A methionine flanked by a glutamate and an asparagine marks a short strand on the target, a phage tail protein. Nearby helices bear several hydrophobic side chains and an arginine.

Target sequence: MKLRDKILNVQDIRAEKLEVPEWGVEVLVKALKGSQRAELLQNNINAKTGEMNLKTLYTELVIASTCDPETQEPVFASSDRDTLAEKSGAVLERIAQLAMRLSGLTQNAVDGMAKN

The binder is a nanobody, with variable loops CDR1, CDR2 and CDR3.

Starting sequence: QVQLVESGGGVVQAGGSLRLSCAASGSNIRINEWAWYRQAPGNVRRLVAAISSGTGVTNYEDSVRGRFTISRDNAENTVSLQMNSLKPEDTAIYYCNVFILILAREVFKLSWGQGTQVTVSS

Predicted complex (target, then binder):
């Protein structure tokens, strides 16, 4: 790959491949850009409580972050939300936690969580 | 509930500095992540900087990296944003944000401040 092509192919966007044996595939998980993060959180939060169900958050992260490792294009669209929500919670969580780590949201999804 | 109060906004000339501050008022909740977002007129709200409460790991938007510094004080439940070398394109309403995972109820909680205006004049 020529240097020009490497630079232009978004090498400043954090991404990591992830095997998903349950689905028989490998995916590319990309960090969310700041605008994606803001939109995702605002559009899915309960306006009265300020809360989002964990499963809902994980599903939205999967949609926003999961890409084809060869094309680097998103695999899922918003229309896939209901179908994805029926997939294994453990798989959705694994992808979502990687997306959060790459995006700088948390270093560890369980680190020091406070009880309320 | 978590209440967030921002301060430190204002009008400053290009090249100047401002320090934003945000306090979690009346909160007894352990905050997982602090963030600053900004919204310029006609634009969507965008992340500026975030800091993990537990680890102190930071994340910055590329356009502010090297100029802005986010820091937190867990004992006082505050976050700050030191903004140096300000440019007219930094003009926006700046919002404090907290991200809280409540495992017992299986929810994520977000709380937003009311926003503080930063205006950078040429």
């Amino acid at each position: 790959m020529k240097l020009r092509d490497k630079i232009l192919n978004v090498q400043d966007i954090r991404a990591e491949k992830l095997e998903v044996p349950e689905w028989g595939v490998e995916v590319l998980v990309k960090a969310l850009k700041g605008s994606q993060r803001a939109e995702l959180l605002q559009n899915n939060i309960n306006a009265k409580t300020g809360e989002m169900n964990l499963k809902t958050l994980y599903t939205e992260l999967v949609i926003a972050s999961t890409c084809d490792p060869e094309t680097q294009e998103p695999v899922f669209a918003s229309s896939d939300r209901d179908t994805l929500a029926e997939k294994s919670g453990a798989v959705l969580e694994r992808i979502a936690q990687l997306a959060m780590r790459l995006s700088g949201l948390t270093q560890n999804a369980v680190d020091g969580m406070a009880k309320n | 509930q978590v209440q967030l109060v921002e301060s430190g906004g204002g009008v400053v000339q290009a090249g100047g500095s401002l320090r934003l501050s945000c306090a979690a008022s009346g909160s007894n909740i352990r905050i997982n992540e602090w963030a600053w977002y900004r919204q310029a007129p006609g634009n969507v709200r965008r992340l500026v900087a975030a800091i993990s409460s537990g680890t102190g790991v930071t994340n910055y938007e590329d356009s502010v990296r090297g100029r802005f510094t986010i820091s937190r004080d867990n004992a006082e439940n505050t976050v700050s944003l030191q903004m140096n070398s300000l440019k007219p394109e930094d003009t926006a309403i700046y919002y404090c944000n907290v991200f809280i995972l409540i495992l017992a109820r299986e929810v994520f909680k977000l709380s937003w401040g009311q926003g503080t205006q930063v205006t950078v004049s040429s």

Residues are numbered sequentially along each chain, not by an antibody convention. All structures and effects here come from comparing computed models, not from measurement. Each mutant is built on the best design so far, called the reference, and compared with it.

## R30W, E106L and L110W

The binder takes R30W in CDR1, and E106L and L110W in CDR3. The starting design has no reliable placement on the target, so the old residues have no assignable partners. Predicted affinity following these replacements turns out lower. The added hydrophobic surface yields no defined complex, and no contacts explain the decline.

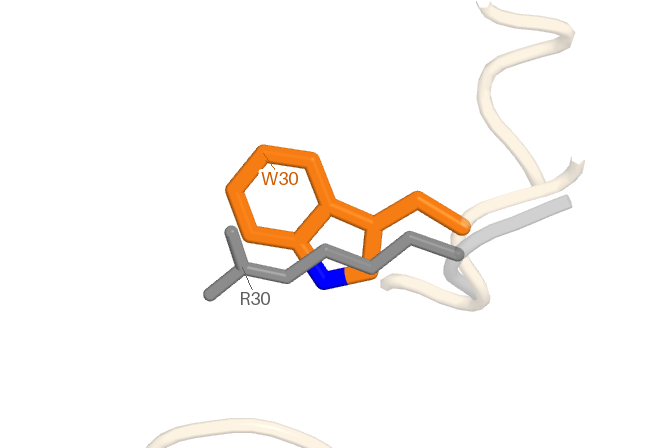
Binder R30W, with no target residue close enough to draw; close-ups show old side chains in gray, new ones in orange and target residues in blue. The close-ups each come from a single predicted structure, whose polar contacts are dashed; the description keeps to bonds found in a majority of the models.

## R105L

R105L removes a positive charge, with no known partner, from the binder's CDR3. Were the binder to take it on, the expected result would be a loss of binding. The pose remains uncertain, leaving the cause open.

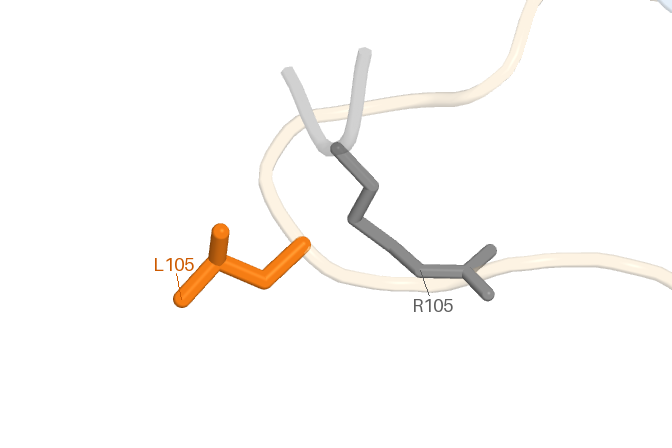
Binder R105L, with no target residue near enough to be drawn.

## I29L and N32D

In the binder's CDR1, I29L moves a side-chain branch and N32D turns an amide into an acid. Neither old residue has established contacts. Once both are in the sequence, modelled affinity is lower. With neither design firmly placed, no structural reason can be given, and the starting design remains the reference.

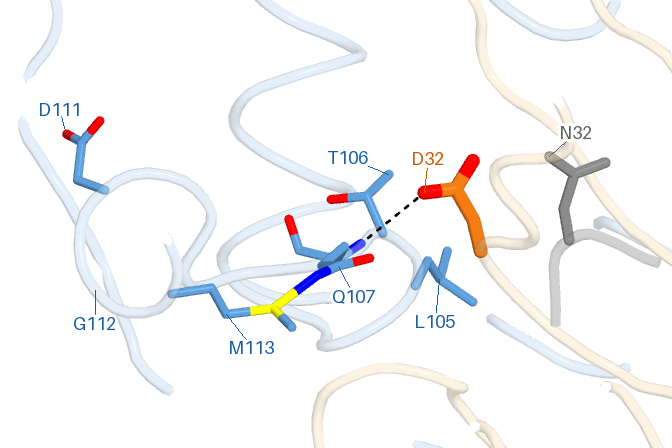
Binder N32D with target residues including L105, T106 and Q107.

## R30K and N32L

R30K keeps a positive charge in the binder's CDR1, while N32L exchanges an amide for a hydrocarbon. Again the old partners are unknown. Predicted binding is likely better than that of the reference, and this mutant takes its place.

A defined pose emerges, with binder K30 against target A109 and binder L32 against target L105. Leucine plausibly suits this nonpolar neighbor better than asparagine or aspartate, although the two replacements share the credit.

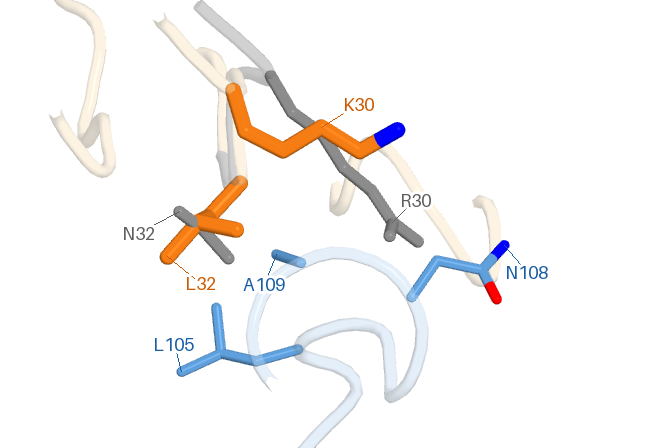
Binder N32L and R30K with target L105, N108 and A109.

## L110R

L110R alters a binder CDR3 leucine that rests on target L41 and I45 and forms a backbone hydrogen bond with target G50. Computed affinity following the replacement turns out much lower. The pose becomes uncertain, which suggests that, in this reference, the loop relies on leucine to cover those two hydrophobic side chains.

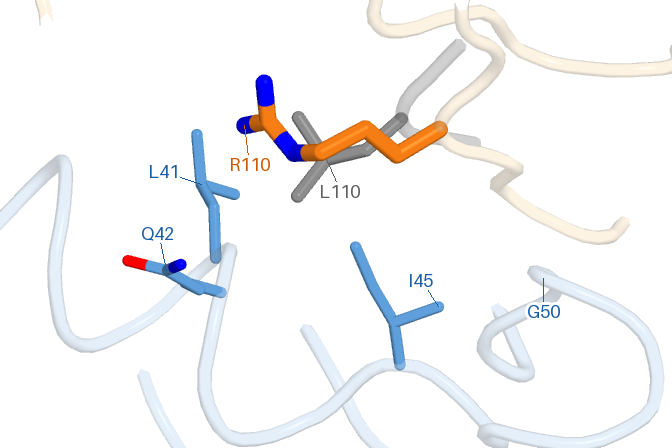
Binder L110R with target L41, Q42, I45 and G50.

## T55D and F99D

T55D in CDR2 and F99D in CDR3 give the binder two acids. Its T55 lies against target G104, and its F99 against target L41 and L105. Were the binder to adopt both, the predicted result would be a large loss of binding. No dependable pose survives. Burying a charge near leucines can be costly, but either replacement could be responsible.

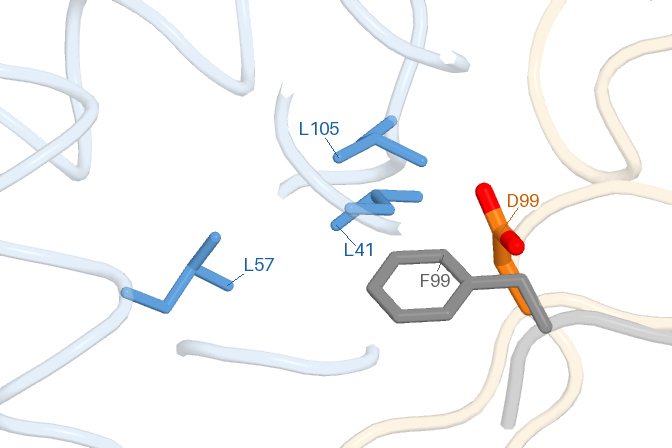
Binder F99D with target L41, L57 and L105.

## S53Q, G54P and K109P

The binder receives S53Q and G54P in CDR2, and K109P in CDR3. S53 has no lasting partner, G54 grazes target T106, and K109 lies along target G50 and E51. With all three in the sequence, expected affinity is far lower and the placement is lost. Proline restricts the backbone and has no amide hydrogen to donate, so either loop may be distorted.

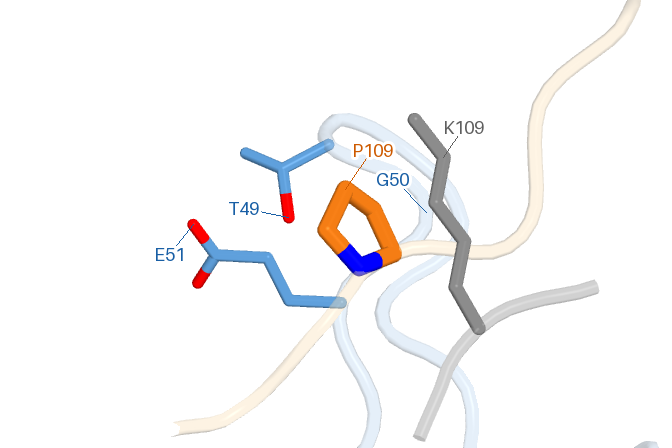
Binder K109P with target T49, G50 and E51.

## L101I, V107T and K109M

L101I, V107T and K109M all fall in the binder's CDR3. L101 meets target M113, V107 skims target E51 through L54, and K109 rests on target G50 and E51. Modelled binding is likely much worse than that of the reference, with no settled pose. Methionine, like proline, removes the positive charge beside target E51, a possible cause that cannot be separated from the other two changes.

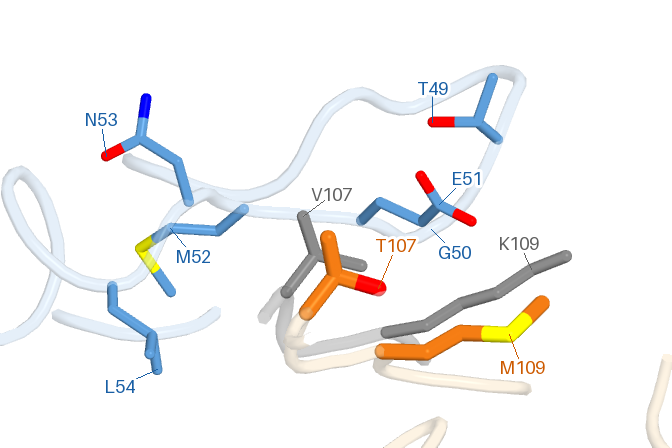
Binder K109M and V107T with target T49 through L54.

## F99N and E106P

F99N replaces the binder ring that contacts target L41 and L105, and E106P alters a CDR3 residue that brushes target N53 and L54. Predicted affinity following the pair turns out far lower. The complex is no longer well defined. Uncovering the leucines may matter in this pose, as may the constraint proline places on the loop.

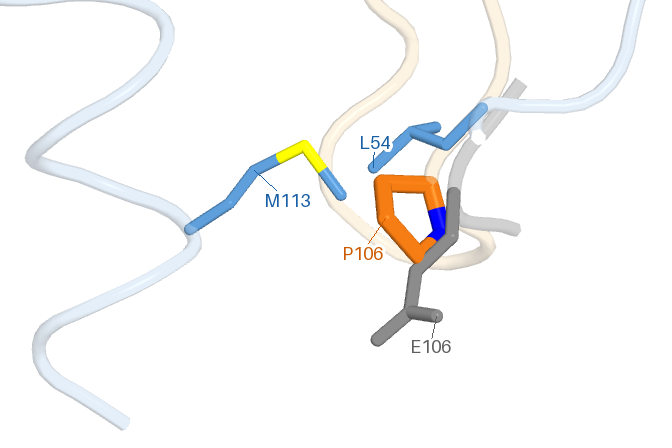
Binder E106P with target L54 and M113.

## S53R and R105Q

The binder takes S53R, at a position without steady contact, and R105Q, at an arginine that forms a salt bridge with target E51. Together they are expected to bring a large loss of binding. The model cannot place the mutant reliably. Losing the ion pair is a plausible cause, and R105L also removes this charge and fares worse, though the bulkier residue at binder position 53 may contribute.

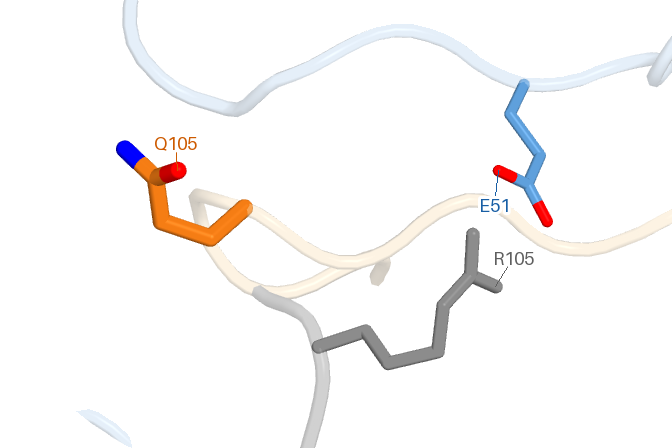
Binder R105Q with target E51.

## L103P

L103P changes a binder CDR3 leucine that leans on target M113. Once it is in the sequence, computed affinity is about the same. The pose shifts, and the proline only grazes target G112. The leucine's contact thus seems dispensable, but with no clear gain the reference stays.

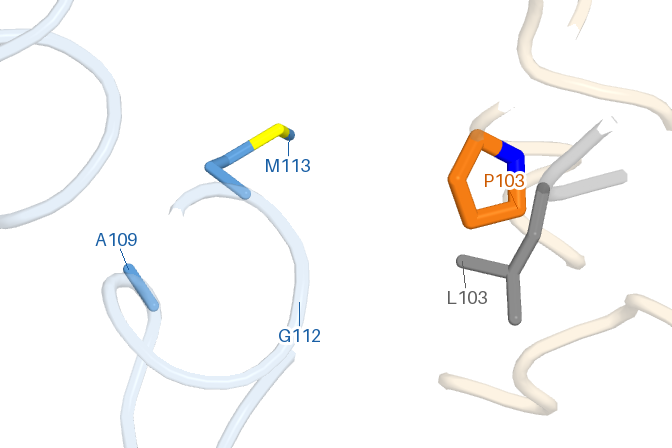
Binder L103P with target A109, G112 and M113.

## K30R, F99D and L110R

The binder combines K30R, F99D and L110R. Its K30 touches target A109, F99 contacts target L41 and L105, and L110 covers target L41 and I45 while bonding to the G50 backbone. Predicted binding is likely far better than that of the reference, and all three are carried forward.

The pose shifts. Binder R30 lightly touches target Q97, D99 has no steady partner, and R110 keeps the backbone bond to target G50. Binder K109 no longer lies against target G50, and binder F108 leaves target L54 to settle on L41, I45 and M52.

That ring appears to take over the hydrophobic surface vacated by the old phenylalanine and leucine. L110R fails alone, and F99D fails alongside T55D, so the gain probably depends on the combination and its new arrangement.

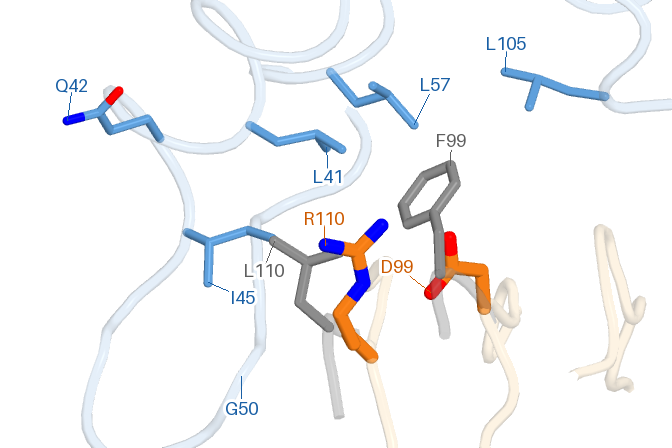
Binder L110R and F99D with target L41, Q42, I45, G50, L57 and L105.

## L32V, L101Y and F108S

The binder receives L32V, L101Y and F108S. L32 lightly touches target M100, L105 and T106, and L101 skims target L54, L57 and Y58. F108 nestles among target L41, I45, M52 and L57, with a backbone hydrogen bond to M52. Modelled affinity following these replacements turns out much lower, and the pose is unresolved. Serine cannot fill the space of a phenyl ring, making F108S the leading suspect, though it is not tested alone.

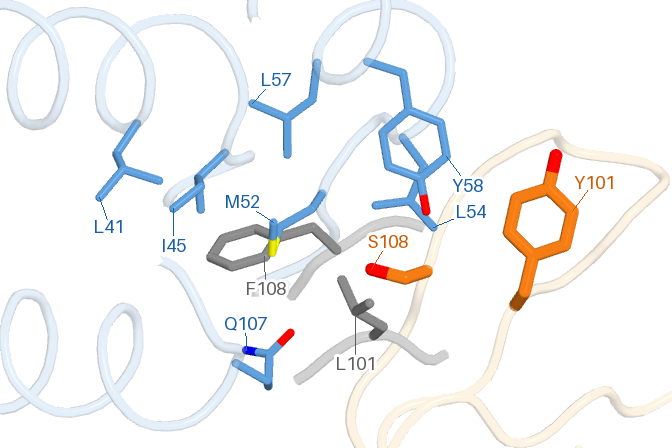
Binder F108S and L101Y with target residues including L41, I45, M52, L57 and Y58.

## T55D

T55D by itself changes a binder CDR2 threonine that just reaches target G104. Were the binder to take it on, the predicted result would be a severe loss of binding. No firm pose remains. So light a contact hardly explains this, but aspartate may be poorly accommodated against the target's backbone, which would also fit the earlier mutant carrying it.

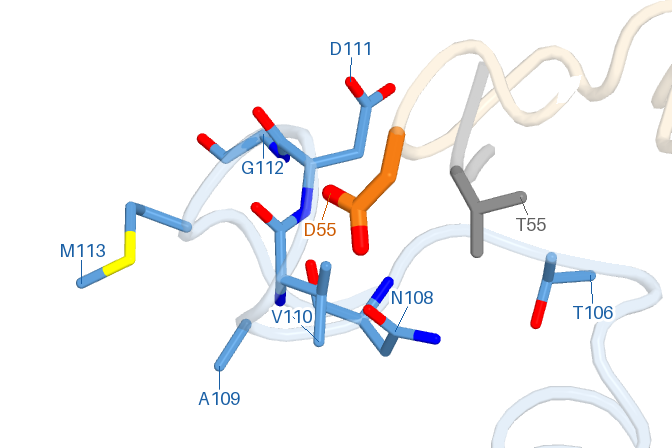
Binder T55D with target residues including T106, N108 and D111.

## A104I and K109Y

A104I enlarges a binder CDR3 residue with no stable partner, and K109Y replaces a lysine that lies against target E51 and forms a salt bridge with it. Once both are present, expected affinity is far lower, without a trustworthy pose. Proline, methionine and tyrosine at binder position 109 all accompany large losses. This points to a need for the charge, although each comes with other replacements.

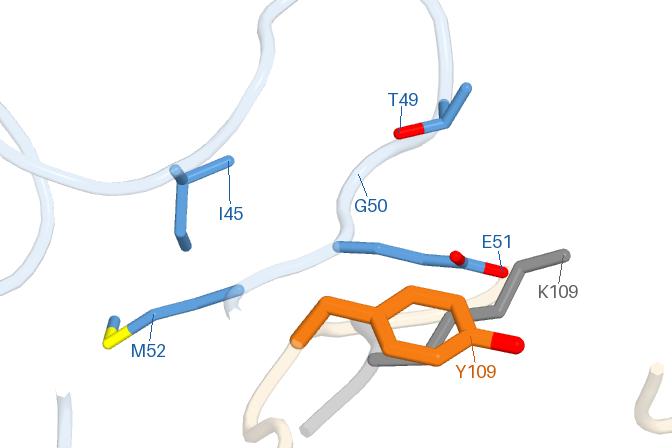
Binder K109Y with target I45, T49, G50, E51 and M52.

## L32R and R110N

L32R alters the binder leucine at the edge of target M100, L105 and T106, and R110N alters the residue whose backbone bonds to target G50. Computed binding is likely much worse than that of the reference, and the placement becomes doubtful. Asparagine could in principle keep a backbone bond, so a charge beside the target's methionine and leucine is the readier explanation, though unproven.

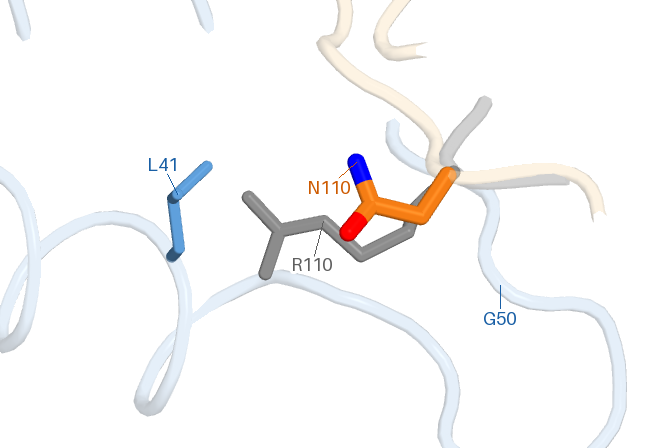
Binder R110N with target L41 and G50.

## E33M

E33M replaces a binder CDR1 glutamate that makes no persistent contact. Predicted affinity following the replacement turns out higher, and the mutant becomes the reference. The methionine lightly touches target R37 and L105. These contacts are slim for an explanation, and removing an unpaired charge near a hydrophobic surface may matter as much.

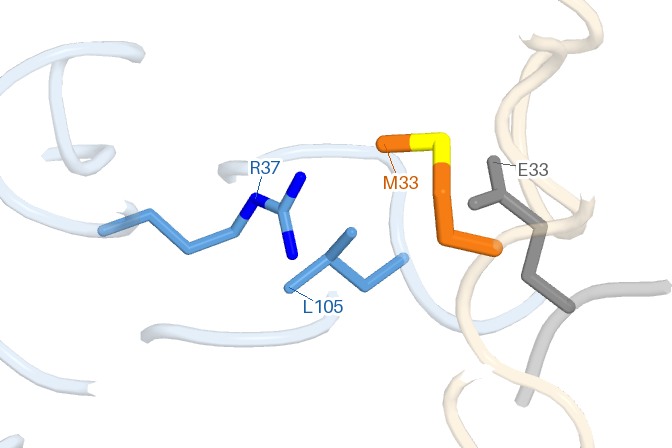
Binder E33M with target R37 and L105.

## What the target asks of a binder

The E33M mutant is the best design overall, differing from the start by N32L, E33M, F99D and L110R. It is predicted to bind far better than the start, with a confidently modelled interface.

Final sequence: QVQLVESGGGVVQAGGSLRLSCAASGSNIRILMWAWYRQAPGNVRRLVAAISSGTGVTNYEDSVRGRFTISRDNAENTVSLQMNSLKPEDTAIYYCNVDILILAREVFKRSWGQGTQVTVSS

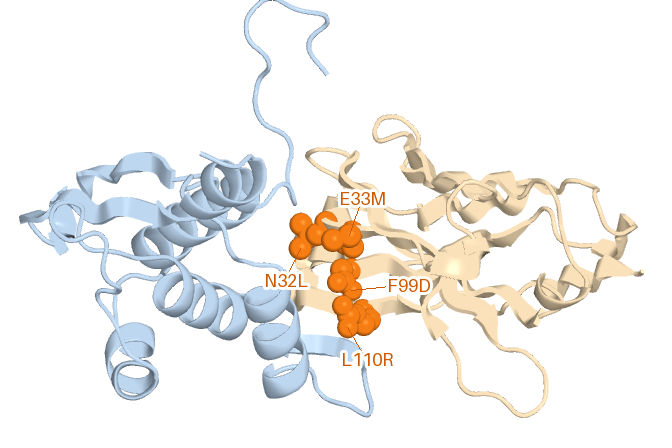
The final complex, with the target in pale blue, the binder in pale orange and the side chains that differ from the start as orange spheres.

The predictions favor a CDR3 that runs along the target's strand, with backbone hydrogen bonds from binder E106, F108 and R110 to target L54, M52 and G50, respectively. A large hydrophobic side chain at binder position 108 covers target L41, I45, M52 and L57. Positive charges at binder positions 105 and 109 pair with target E51. Binder D99 forms a salt bridge with target R37, perhaps offsetting the like charge of binder R110 nearby; both binder residues are favored only when introduced together, alongside R30.

On the neighboring surface, the models favor nonpolar side chains at binder positions 32, 33 and 101, with L32 on target M100 and L105, and L101 on target M100. Binder R30 rests on target T106, while binder S52, G54 and T55 hydrogen-bond to the backbone of target G104.

The clearest replacement to avoid is aspartate at binder position 55. Less certainly, because they come with other changes, the predictions disfavor a charge at binder position 32, a small residue at 108, neutral residues at 105 or 109, and proline at 54, 106 or 109, where the backbone meets the target or lies close to it.